Interviewer: The target is UPF0235 protein COY05_03170, from unclassified Candidatus Peregrinibacteria.

Target sequence: MTIDKKIIKISIPSSGYLRIKVIPKSQRTEITEILDDKENGPTYKIKIAAPAEKGKANATLIKFLSKELKIQTEKISIISGKTEHLKLVKISA

Starting minibinder sequence: SNEHQRRARAKIREVSRALLPDDPELHEANRILSGFALDYAQWLDGPDAPPPPGLENISEPDLRRDFAALMSELDRVLRLARARRRAAQ

Designer: All structures and shifts in binding here come from computation, not measurement.

Interviewer: The first step is E73V. Binder E73 hydrogen-bonds to target Y17, lies against I79 and forms a salt bridge with K90. What happens?

Designer: The change is predicted to destabilize the complex greatly. Valine keeps only a contact with Y17, and some binder hydrogen bonds elsewhere disappear. It probably cannot replace glutamate's reach and charge.

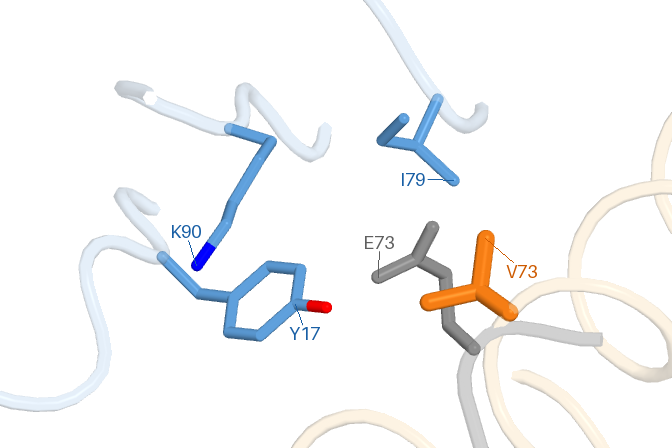
Binder change E73V near target Y17, I79 and K90, with the old side chain gray, the new one orange and target residues blue. Here and below, any dashes link polar atoms that lie close in one sampled model; a bond that most other predictions lack is treated as absent in the text.

Interviewer: And I32T/N57Y/D66E? Binder I32 rests on target Y17, N57 grazes E84, and D66 meets S80 and hydrogen-bonds to the G81 backbone.

Designer: That is a poorer predicted binder. T32 only brushes the target, although Y57's backbone bonds to target E84 and E66 adds a bond to the K82 backbone. Losing nonpolar cover on Y17 may outweigh those gains, but no change is isolated.

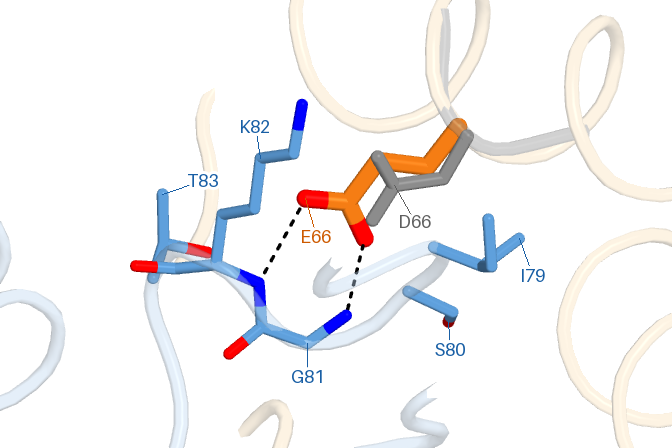
Binder change D66E near target S80, G81 and K82.

Interviewer: What about E73L, putting leucine where the binder's glutamate meets target Y17, I79 and K90?

Designer: It is predicted to bind far more weakly. No reliable arrangement of the complex emerges, so new contacts are unknown. Like valine, leucine can form neither the hydrogen bond nor the salt bridge.

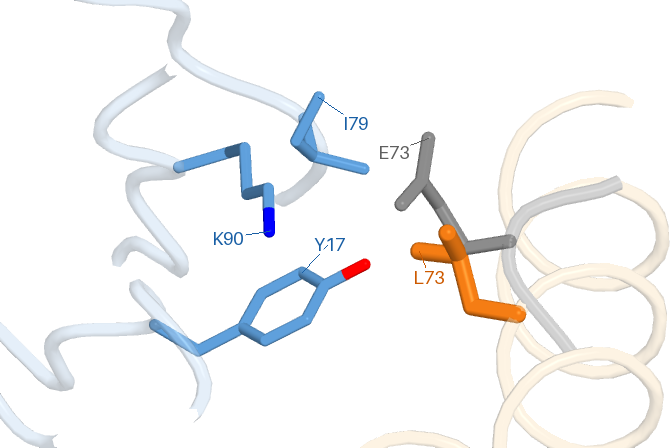
Binder change E73L near target Y17 and K90.

Interviewer: Next is R7E/R76A. Binder R7 has no lasting target contact, while R76 hydrogen-bonds to target Y17 and sits near K90.

Designer: The pair is predicted to stabilize the complex and becomes the best design so far. Neither new residue engages the target. Removing a positive charge beside K90 plausibly relieves repulsion, though R7E may also contribute.

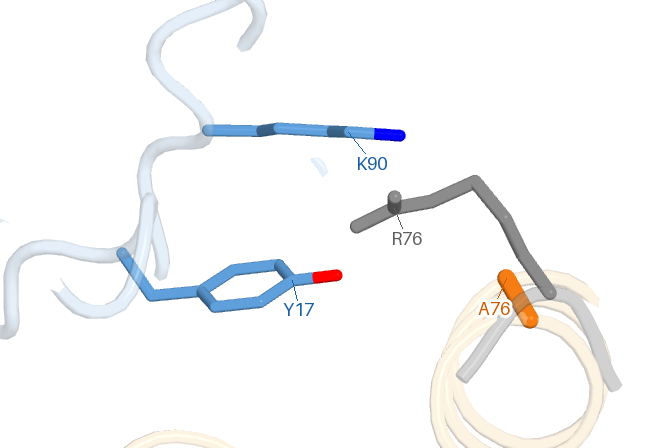
Binder change R76A near target Y17 and K90.

Interviewer: How does W43R/N57H/I58P fare on that design? Binder W43 and N57 have no persistent contact, and I58 skims target T83 and E84.

Designer: It is expected to be a stronger binder, and all three changes carry forward. R43 forms a salt bridge with target E84, P58 settles against the same residue, and H57 stays clear. A closer fit around that acidic loop may help, but the credit cannot be divided.

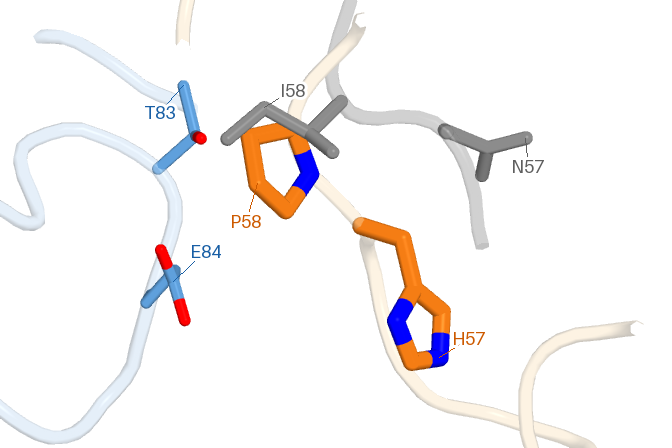
Binder changes I58P and N57H near target T83 and E84.

Interviewer: Now F36Y. Binder F36 lies across target R19, L86, K87 and L88.

Designer: Tyrosine is predicted to destabilize the complex. It keeps R19 and L88 and hydrogen-bonds to the K87 backbone, but loses L86, while binder R31 loses a bond to the target K38 backbone. This patch seems to suit a wholly nonpolar ring.

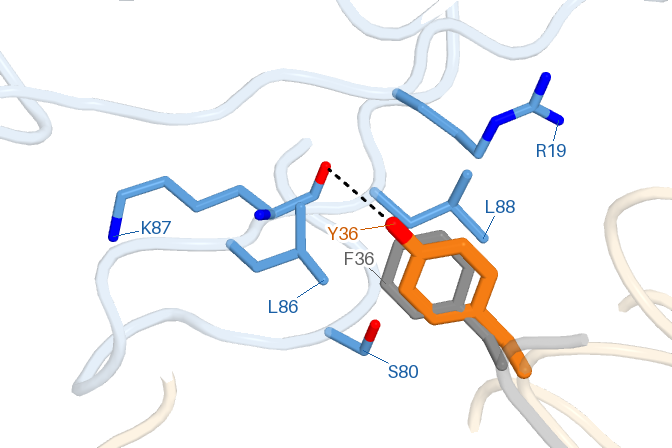
Binder change F36Y among target R19, L86, K87 and L88.

Interviewer: What does L70I do? Binder L70 sits against target S80.

Designer: It is predicted to bind more tightly and becomes the best design so far. I70 still meets S80, and binder L33 now reaches target L88. Isoleucine's branching may adjust how the helices sit, though its own contact explains little.

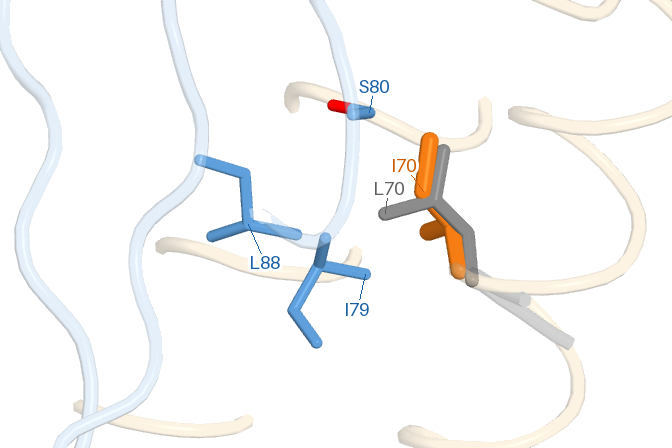
Binder change L70I near target I79, S80 and L88.

Interviewer: And E73M? The binder's glutamate still engages target Y17, I79 and K90.

Designer: Methionine makes a much poorer predicted binder. It touches Y17 and L88, and the binder shifts, losing contacts with target S14 and S15. Length alone apparently cannot stand in for the carboxylate.

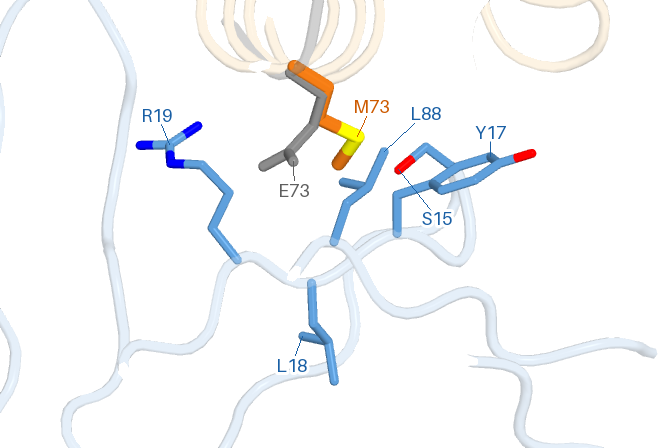
Binder change E73M near target Y17 and L88, with the old binder overlaid on the new pose.

Interviewer: Take Y40R/R43L. Binder Y40 touches target S80 and hydrogen-bonds to E84 and the G81 backbone, and R43 pairs with E84.

Designer: Predicted binding is about unchanged, so the pair is not kept. L43 makes no lasting contact, but R40 takes over the salt bridge. Target E84 seems to accept a positive partner from either position.

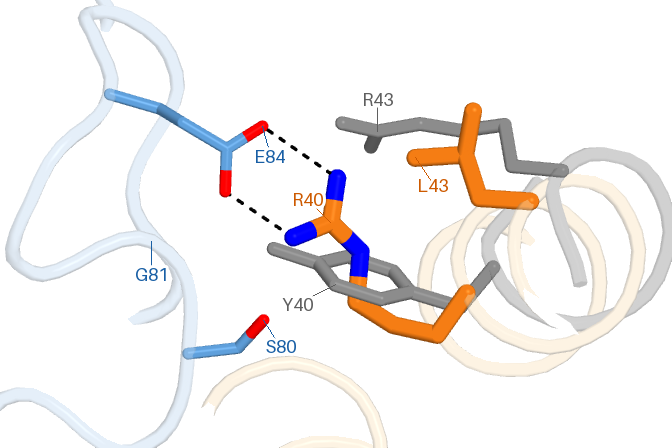
Binder changes Y40R and R43L near target S80, G81 and E84.

Interviewer: What about Y40R/G46N? That replaces the same tyrosine beside target S80, G81 and E84, plus a binder loop glycine with no stable target contact.

Designer: It is expected to bind about as well and is not adopted. R40 bonds to S80 and pairs with E84, N46 stays clear, and binder E56 reaches target E84 and H85. These contacts may simply offset those tyrosine made.

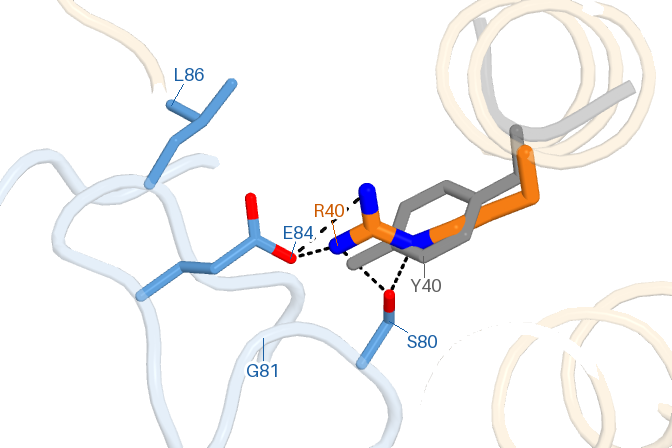
Binder change Y40R near target S80, G81 and E84.

Interviewer: Next, E25Y/R31V/I32M. Binder E25 touches target S14, and I32 covers Y17. R31 hydrogen-bonds to the target K38 backbone and lies along E39 and N40.

Designer: This is expected to be a weaker binder. Y25 keeps S14, but V31 hardly reaches E39, M32 trades Y17 for R19, and contacts with target S15 vanish. Losing the loop bond or the cover on Y17 could each be responsible.

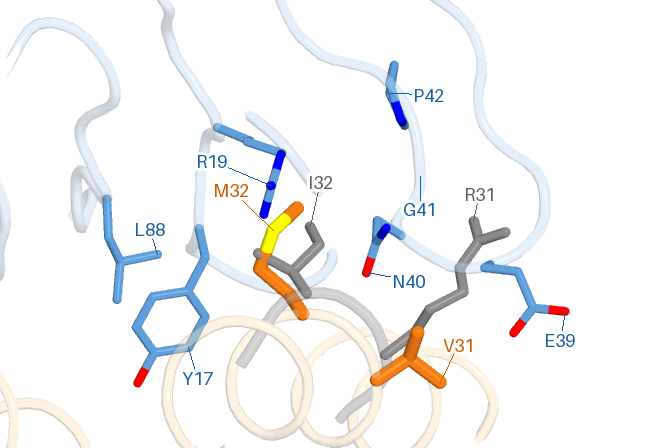
Binder changes I32M and R31V near target Y17, R19, E39 and N40.

Interviewer: And R31K alone, where the binder's arginine holds target K38, E39 and N40?

Designer: Predicted binding stays much the same, and arginine is retained. Lysine reproduces the backbone bond and the other contacts, suggesting that either long, positive side chain suits this loop.

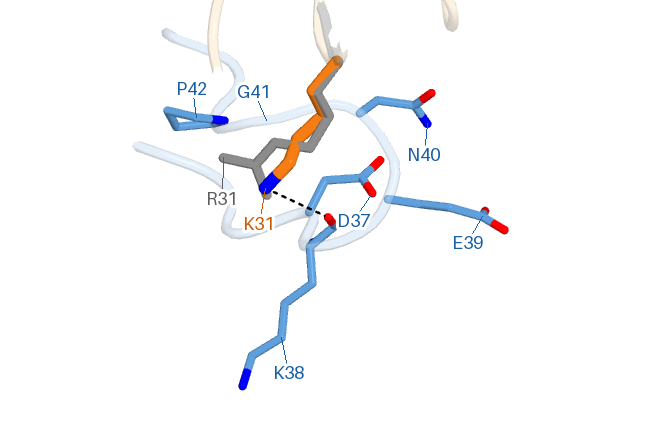
Binder change R31K near target K38, E39 and N40.

Interviewer: What follows from P58A? Binder P58 rests against target E84.

Designer: It is a comparable predicted binder, so proline stays. A58 still touches E84, which now bonds to the binder backbone at 56 to 58 instead of to Y40 and R43. One set of polar contacts seems to compensate for the other.

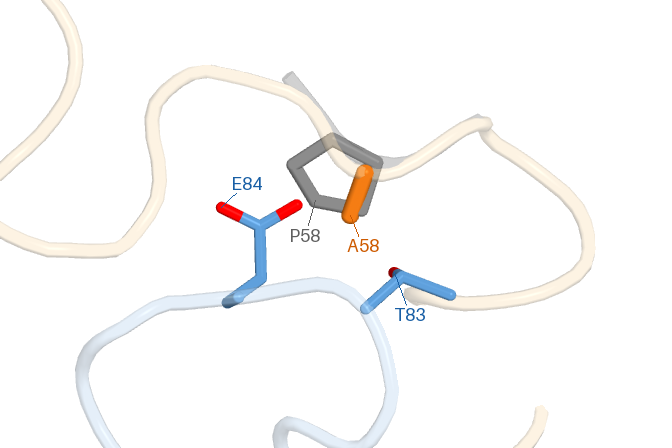
Binder change P58A near target T83 and E84.

Interviewer: Consider E28D/Y40K/V77A. Binder E28 touches target S15, Y40 engages S80, G81 and E84, and V77 grazes Y17.

Designer: The complex is predicted to be about as stable, and the changes are not kept. D28 only skims S15, A77 loses contact, and K40 forms a salt bridge with E84. That pairing may compensate for tyrosine, and the shortened side chains probably contribute little.

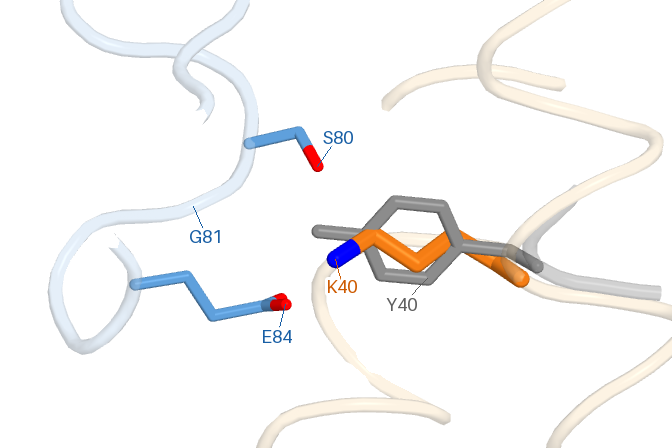
Binder change Y40K near target S80, G81 and E84.

Interviewer: How about R31I/F36Y/E73M? Binder R31 holds the target's K38 to N40 loop, F36 covers R19 and L86 to L88, and E73 meets Y17, I79 and K90.

Designer: Together they are predicted to destabilize the complex severely, and no dependable binding pose emerges. F36Y and E73M are each unfavorable alone, which could account for it. The effect of R31I cannot be separated.

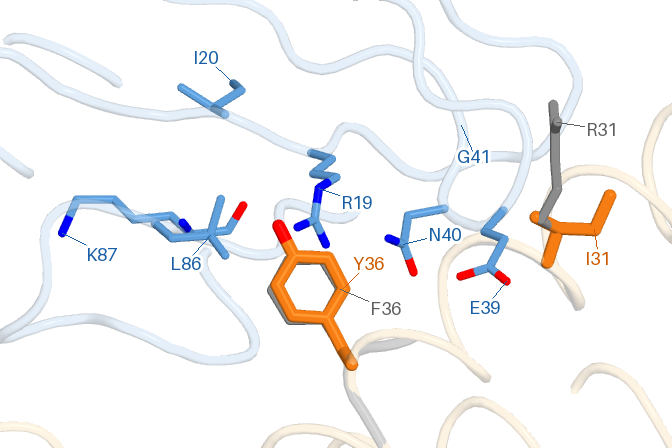
Binder changes F36Y and R31I near target R19, E39, N40 and L86, with the variant overlaid on the earlier design's pose.

Interviewer: And I70H/E73V? Binder I70 sits against target S80, and E73 engages Y17, I79 and K90.

Designer: That is expected to be a far weaker binder. H70 adds a hydrogen bond to S80, but V73 retains only Y17. Losing glutamate is the likely cause, since E73V alone also carries a large predicted penalty.

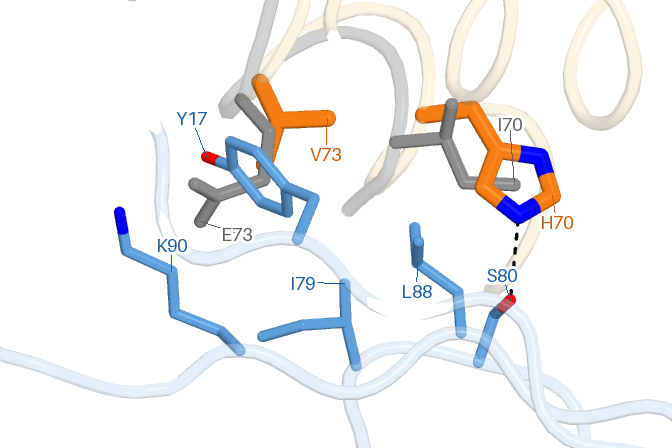
Binder changes E73V and I70H near target Y17, S80 and K90.

Interviewer: Which design comes out best overall?

Designer: The one carrying R7E/W43R/N57H/I58P/L70I/R76A. It is predicted to bind far more tightly than the starting design, with a confidently modelled interface.

Final sequence: SNEHQREARAKIREVSRALLPDDPELHEANRILSGFALDYAQRLDGPDAPPPPGLEHPSEPDLRRDFAAIMSELDAVLRLARARRRAAQ

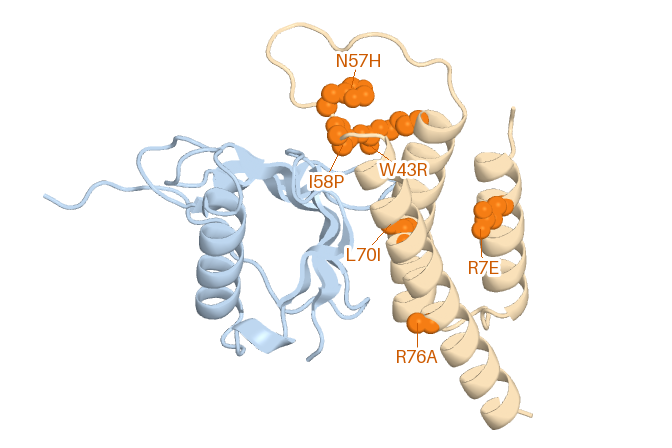
The final complex, with the target pale blue, the binder pale orange and side chains that differ from the start as orange spheres.

Interviewer: What does this target want from a binder?

Designer: Above all, the predictions favor glutamate at binder position 73, bonding to target Y17 and K90. They also favor nonpolar side chains along the target's strands: phenylalanine at 36 over L86 and L88, isoleucine rather than leucine at 70 beside S80 and, less certainly, isoleucine at 32 on Y17.

The target's loops allow more choice. Arginine or lysine at binder 31 suits the K38 backbone, while E84 accepts a positive partner at 40 or 43, or hydrogen bonds from the binder's backbone. The predictions argue against nonpolar replacements at 73, tyrosine at 36 and probably a positive charge at 76, beside target K90.